A binder for this site on NADH-quinone oxidoreductase subunit C, from Acidimicrobiia, faces a mixed chemical problem. Charged side chains sit beside hydrophobic ones, next to a long, proline-rich loop with exposed backbone. Covering the greasy parts is generally favorable, but any polar group that loses its water needs a new partner.

The target sequence: MRGQVVLHPDRDGYVAVVERLRSAGYWMCVDLCGVDYLGHPAGRWLPDGVTAERFEVVLNLLNHTEHTRIRVRLQVPADDPVVPTISHLHPGVSNHERETFDLFGIAFDGHPDPSRILMPPGWVGHPLRKDDAPARIPVQFKGAAS

The starting design, a 69-residue minibinder: HEIYFLKLFKYTLEISKEYSEFENFKAFFYIMLKSEKEFEEEGKEPEDETRFVRKVLRKFLKIIKSIKN

Predicted complex (target, then binder):
Amino acid sequence: MRGQVVLHPDRDGYVAVVERLRSAGYWMCVDLCGVDYLGHPAGRWLPDGVTAERFEVVLNLLNHTEHTRIRVRLQVPADDPVVPTISHLHPGVSNHERETFDLFGIAFDGHPDPSRILMPPGWVGHPLRKDDAPARIPVQFKGAAS
Amino acid sequence: HEIYFLKLFKYTLEISKEYSEFENFKAFFYIMLKSEKEFEEEGKEPEDETRFVRKVLRKFLKIIKSIKN
Repeated sequence: MRGQVVLHPDRDGYVAVVERLRSAGYWMCVDLCGVDYLGHPAGRWLPDGVTAERFEVVLNLLNHTEHTRIRVRLQVPADDPVVPTISHLHPGVSNHERETFDLFGIAFDGHPDPSRILMPPGWVGHPLRKDDAPARIPVQFKGAAS
Repeated sequence: HEIYFLKLFKYTLEISKEYSEFENFKAFFYIMLKSEKEFEEEGKEPEDETRFVRKVLRKFLKIIKSIKN
């Protein structure tokens, strides 16, 4: 849904922004997702002073009493894909953070259980990275007989 | 979008092999077809692709685990 309030903290201010929103009544986490903008043809709009990075973490918070939503968009650089966890503020986001690491390789510093959740243990790679090669997919494994 | 679903299909085949039953392919194919319809009808935010992949993978893992039990 477009038209909601959108905040663009840097990584250093991210936890503090989420804390303030929680105090303001935004204590429900609807969703946390990653995005990989590598080769994205439409691009994205960012306000002045926010540097576009390869990855983005999108957090959606809800104030249930006021029926209002706020979207937080955090830019995450490819060469240091680490952001702080907010699992201590929103325990329900813990598995979304694990999924984001699993799919994109964005680490959530301080996460209590950072293990893979969607891919099998020991899986190498992050399948939603645009440059994650399908060659790790069993094209070479010749199919259905396995 | 078609390339995206093909990539997801290939990943789920490898996951299916890890959980030992290729016969789950039919269940995955049905989930993929349904998810493609939902994706086409929903919004166009960049993270919507992530939501659909995540949803499909969660459903696939549920099916795999239920068949193994």

The structures here are generated by a model and the binding effects are predicted from them, so nothing is measured.

## Candidate 1: I15L + R54E

Q: Binder I15, in strand 2, rests on target M119 and P120. Binder R54, in helix 2, forms salt bridges with target D31 and E99 and hydrogen-bonds to the target's L32 backbone. Does I15L + R54E affect binding?

A: It seems to: predicted binding weakens sharply, and no reliable complex emerges. Placing a carboxylate between two others is the likely problem, though I15L may contribute.

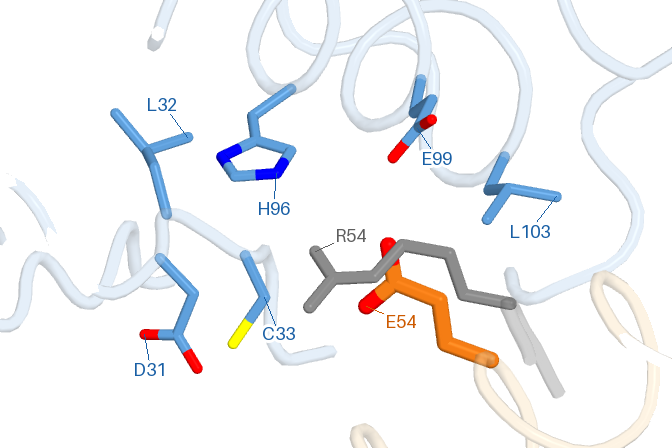
R54E near target D31, L32 and E99, with the old side chain gray, the new one orange and target residues blue. The close-ups each come from a single predicted structure, whose polar contacts are dashed; the discussion ignores those that don't recur across predictions.

## Candidate 2: K10N + E45D

Q: In the binder's loops, K10 touches target I137 and E45 pairs with target R71. Would K10N + E45D be preferred over the running best?

A: No, neither is predicted to bind better. The binder shifts, and both shorter side chains lack steady partners, suggesting that the old contacts are dispensable.

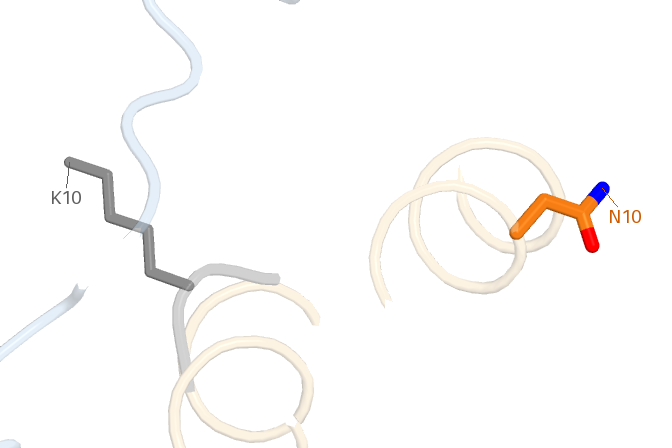
K10N, with the old binder laid onto the new pose and no target residue near enough to draw.

## Candidate 3: E18K + E36Q

Q: Binder loop residue E18 lies against target P120, while E36 in helix 1 has no steady partner. Does E18K + E36Q bind less or more avidly?

A: About equally, by prediction, so the starting design stays. K18 still touches target P120, a contact that apparently accepts either charge.

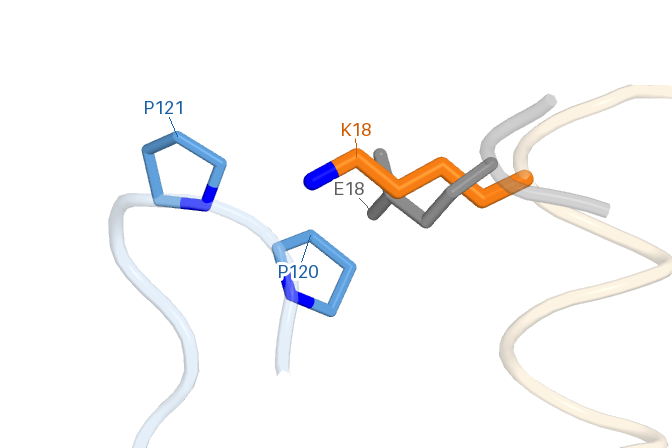
E18K beside target P120 and P121.

## Candidate 4: E47F + R54L

Q: In binder helix 2, E47 contacts target C33 and V58 and pairs with target R71, while R54 bridges target D31 and E99. Does E47F + R54L make the binder less sticky?

A: Yes, far less sticky in the model, with no dependable placement. Both changes remove charged partners, which plausibly leaves the target's charges uncompensated.

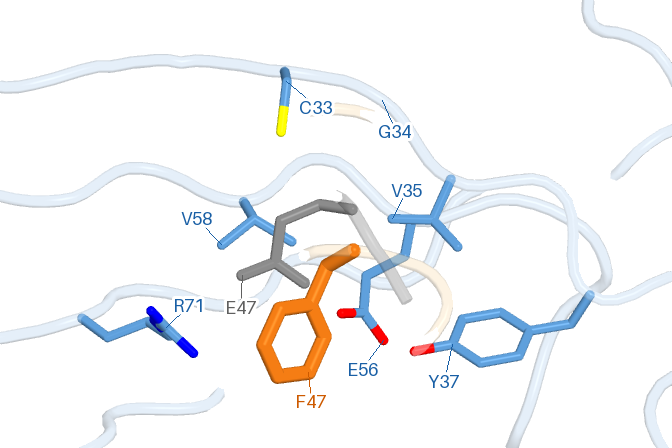
E47F among target C33, V35, V58 and R71.

## Candidate 5: E14Y + L57V

Q: Binder E14, in strand 2, leans on target W123, and L57, in helix 2, on target L118. Does E14Y + L57V alter binding?

A: It seems to: predicted binding weakens. The complex is too uncertain for its contacts to explain why.

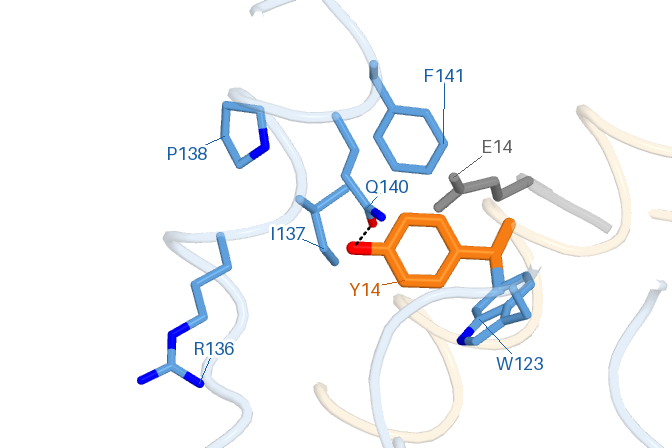
E14Y near target W123, I137 and F141.

## Candidate 6: I15L + R54V

Q: Binder I15 covers target M119 and P120, and R54 engages target D31 and E99. Would I15L + R54V be preferred?

A: No, the running best is predicted to bind better. The variant has no convincing docked position. Valine cannot replace arginine's salt bridges, a likely cost, although I15L again clouds the attribution.

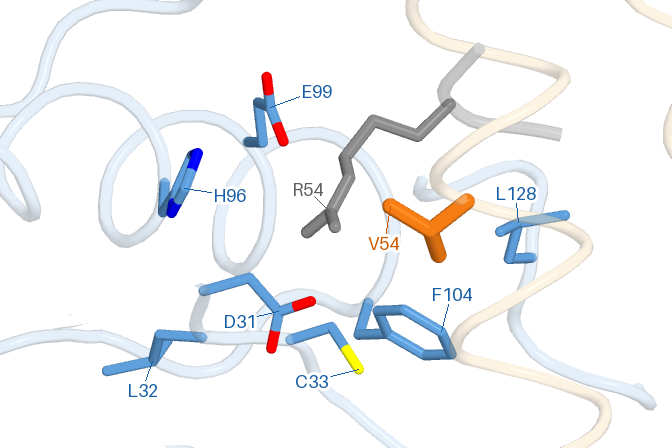
R54V near target D31, E99 and F104.

## Candidate 7: L33K + E41K

Q: Neither L33 nor E41, both in binder helix 1, contacts the target steadily. Does L33K + E41K bind less or more avidly?

A: More avidly, by prediction, and it becomes the running best. K33 hydrogen-bonds to the backbone of target P127, R129 and D132, while K41 stays free. The binder shifts: its K7 releases target P127 and R129, and its helix 1 residues E21 and F22 meet target P120. Lysine's ammonium group suits backbone carbonyls, so K33 probably takes over K7's anchoring job and draws helix 1 in, though the two changes are not separated.

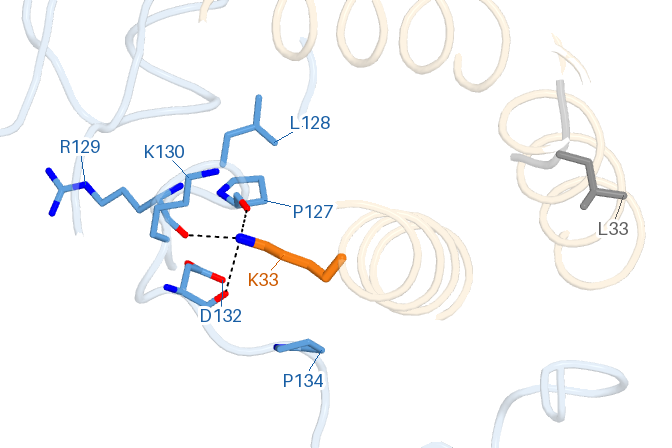
L33K near target P127, R129 and D132, with the old binder laid onto the new pose.

## Candidate 8: E21K + F25R

Q: In binder helix 1, E21 now touches target P120, and F25 covers target M119, P120 and W123. Does E21K + F25R make the binder less sticky?

A: Yes, it is predicted to be less sticky. Neither new residue holds a contact, and the binder shifts, pulling its F22 away too. This hydrophobic patch probably suits a phenyl ring better than a charged group.

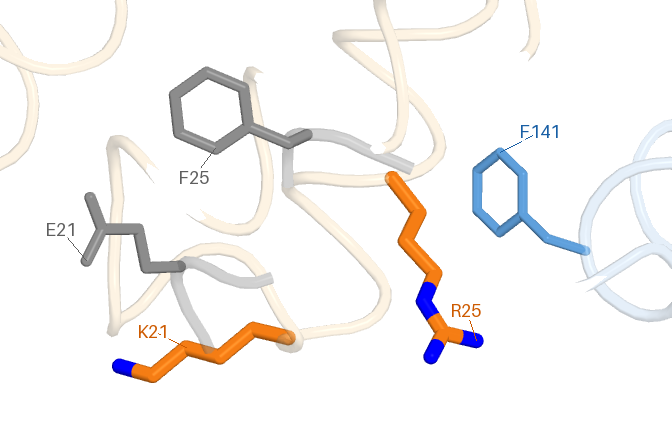
E21K + F25R with target F141, the old binder laid onto the new pose.

## Candidate 9: R51M + R54Y

Q: In binder helix 2, R51 pairs with target D31 and touches target C33, while R54 bridges target D31 and E99. Does R51M + R54Y affect binding?

A: It seems to: computed binding weakens greatly, and the binder's position becomes uncertain. Depriving target D31 of both arginines is a likely cause.

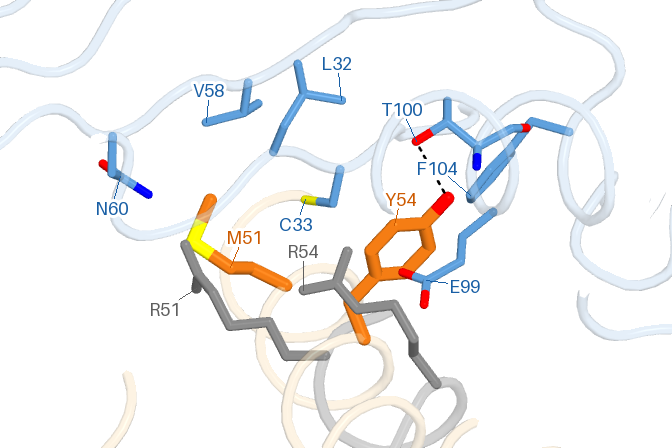
R51M + R54Y near target C33, V58, E99 and F104.

## Candidate 10: F22M + L61V

Q: Binder F22, in helix 1, sits against target P120, G122 and W123, and L61, in helix 2, against target L118. Would F22M + L61V be preferred?

A: Yes, it is predicted to bind better, and both changes carry forward. M22 keeps target P120 and W123, V61 keeps target L118, and binder F29 gains target W123. Flexible methionine may let helix 1 settle, but either change could be responsible.

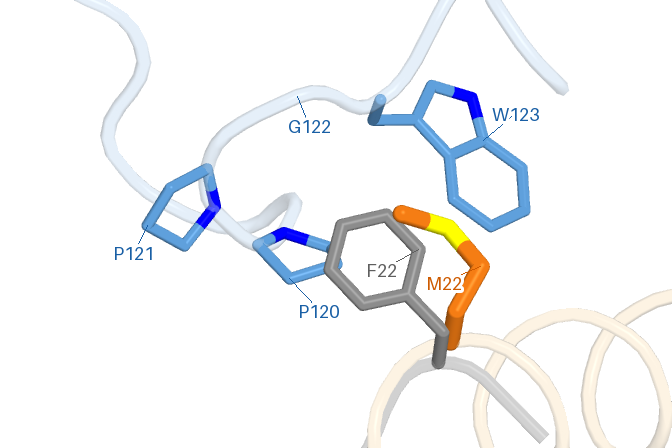
F22M beside target P120, G122 and W123.

## Candidate 11: E45W + R54F

Q: Binder loop residue E45 pairs with target R71, and R54 with target D31 and E99. Does E45W + R54F bind less or more avidly?

A: Far less avidly, in the model. W45 only grazes target G43 and R44. F54 nestles against target C33, E99, L103, F104 and L128, but the salt bridges are gone, and binder R51 sits near the like charge of target R71. Extra packing apparently cannot repay the lost charge pairing.

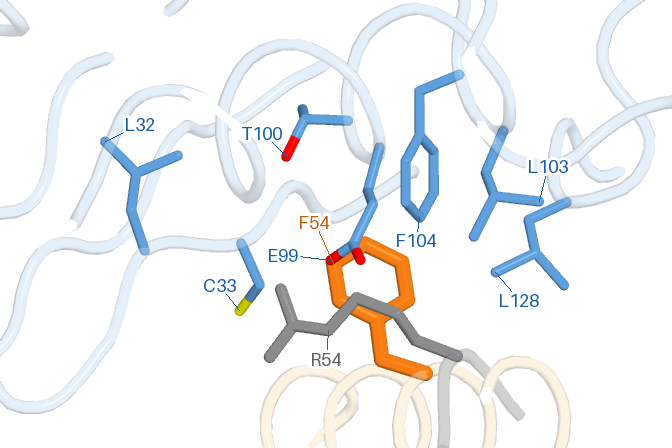
R54F among target C33, E99, L103, F104 and L128.

## Candidate 12: Y30K + I31K

Q: In binder helix 1, Y30 rests on target I137, while I31 has no steady partner. Does Y30K + I31K make the binder less sticky?

A: Yes, much less sticky by prediction. Neither lysine finds a partner. The binder shifts, its E21 and M22 leave target P120, and its K7 returns to the target's loop backbone. The pair appears to unseat helix 1.

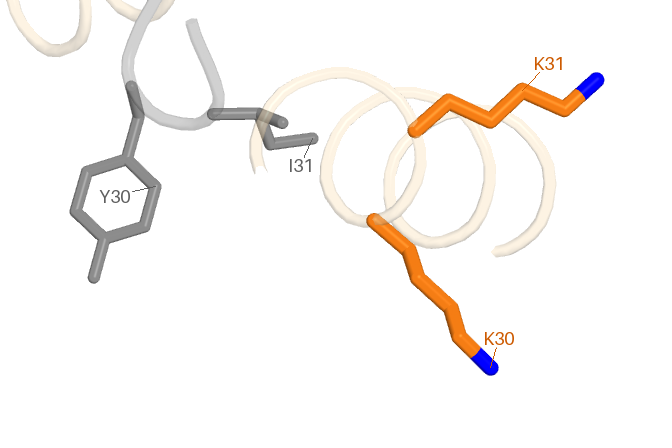
Y30K + I31K, with the old binder laid onto the new pose and no target residue within drawing range.

## Candidate 13: Y11W + E47I

Q: Binder Y11, in strand 2, now just brushes target F141, K142 and G143, while E47 contacts target C33, V58 and R71. Does Y11W + E47I affect binding?

A: It doesn't appear to in the prediction, so neither change is kept. W11 meets target F141 and A144, and I47 meets target C33, V35 and V58. This packing may offset the lost salt bridge to target R71, which now lies close to binder R51.

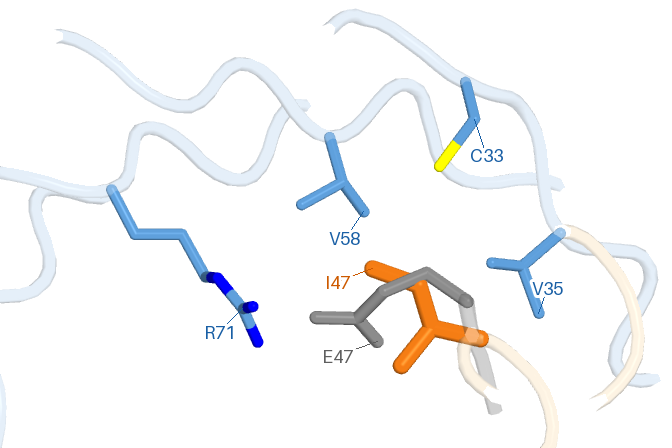
E47I near target C33, V35, V58 and R71.

## Candidate 14: E36Q + F39M

Q: In binder helix 1, E36 now pairs with target K130, and F39 has no lasting contact. Would E36Q + F39M be preferred?

A: Yes, it is predicted to bind better and becomes the running best. Q36 skims target L128 and K130, M39 stays free, and binder E40 takes over the salt bridge. Binder R54 loses its bridge to target E99 in this model, so the contacts do not readily explain the gain.

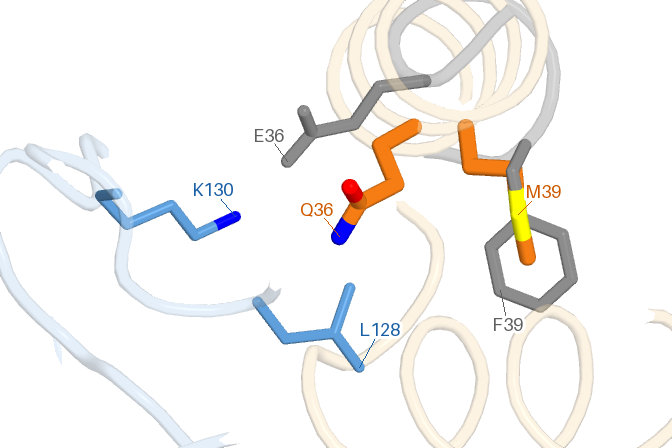
E36Q + F39M with target L128 and K130.

## Candidate 15: E2K + E49F

Q: Binder E2, near the N-terminus, has no steady partner, while E49 in helix 2 pairs with target K130. Does E2K + E49F bind less or more avidly?

A: More avidly, by prediction, and both changes are kept. K2 stays free, F49 lies against target L128, and binder F29 gains target L103 and L128. A fuller hydrophobic cluster is the likely benefit, with binder E40 still available for target K130, though E2K may also matter.

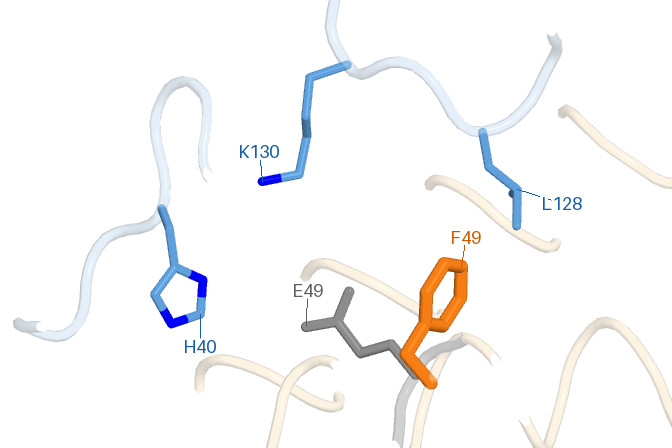
E49F near target H40, L128 and K130.

## Candidate 16: E18K + M32I

Q: Binder E18, in a loop, and M32, in helix 1, now both lack steady target contacts. Does E18K + M32I make the binder less sticky?

A: Yes, less sticky in the model. K18 finds no partner and I32 scarcely reaches target L128, so contacts explain little. Isoleucine's branched side chain may suit the helix less well.

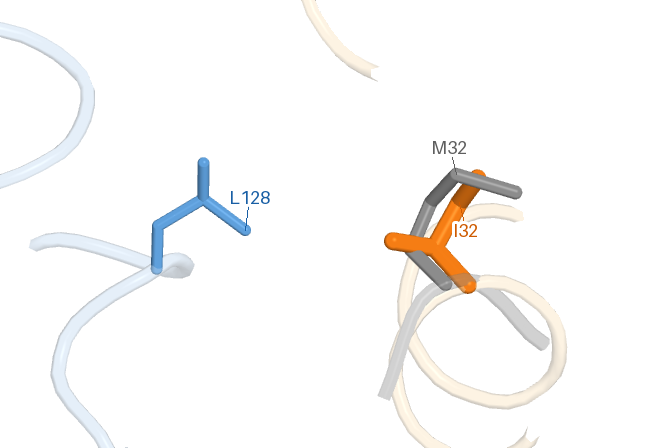
M32I beside target L128.

## What the target wants

The overall best is candidate 15, carrying E2K + F22M + L33K + E36Q + F39M + E41K + E49F + L61V. It is predicted to bind far better than the start, with a confidently modelled interface.

Its sequence: HKIYFLKLFKYTLEISKEYSEMENFKAFFYIMKKSQKEMEKEGKEPEDFTRFVRKVLRKFVKIIKSIKN

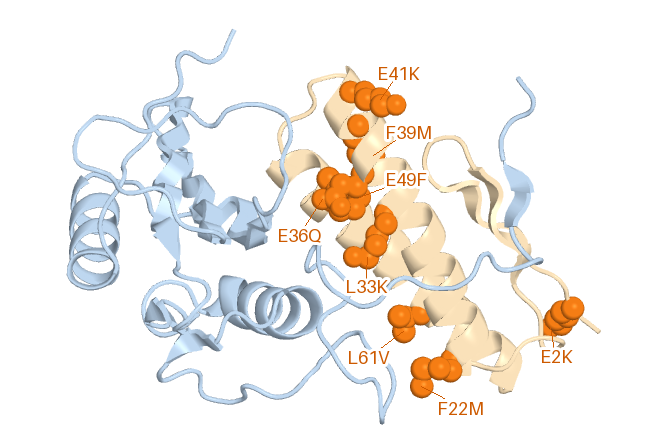
The final complex, with the target pale blue, the binder pale orange and side chains that differ from the start as orange spheres.

On binder helix 2, the predictions favor arginines at 51, 54 and 58 facing target D31 and E99, with R54 bridging both in the final model. Beside them, binder T50 hydrogen-bonds to the target's G34 backbone, and hydrophobic side chains at binder 49, 53 and 57 cover target L128 and L118.

On helix 1, they favor a lysine at 33 for the backbone of target P127 and R129, and an acid at 40 for target K130. Methionine at 22 and aromatic rings at 25, 29 and 30 cover the target's nonpolar surface around M119, P120, W123, L128 and I137.

The predictions argue against putting positive charges in place of binder F25 or Y30 and, above all, against replacing R54. Every candidate lacking that arginine fares worse, although each also carries a second change.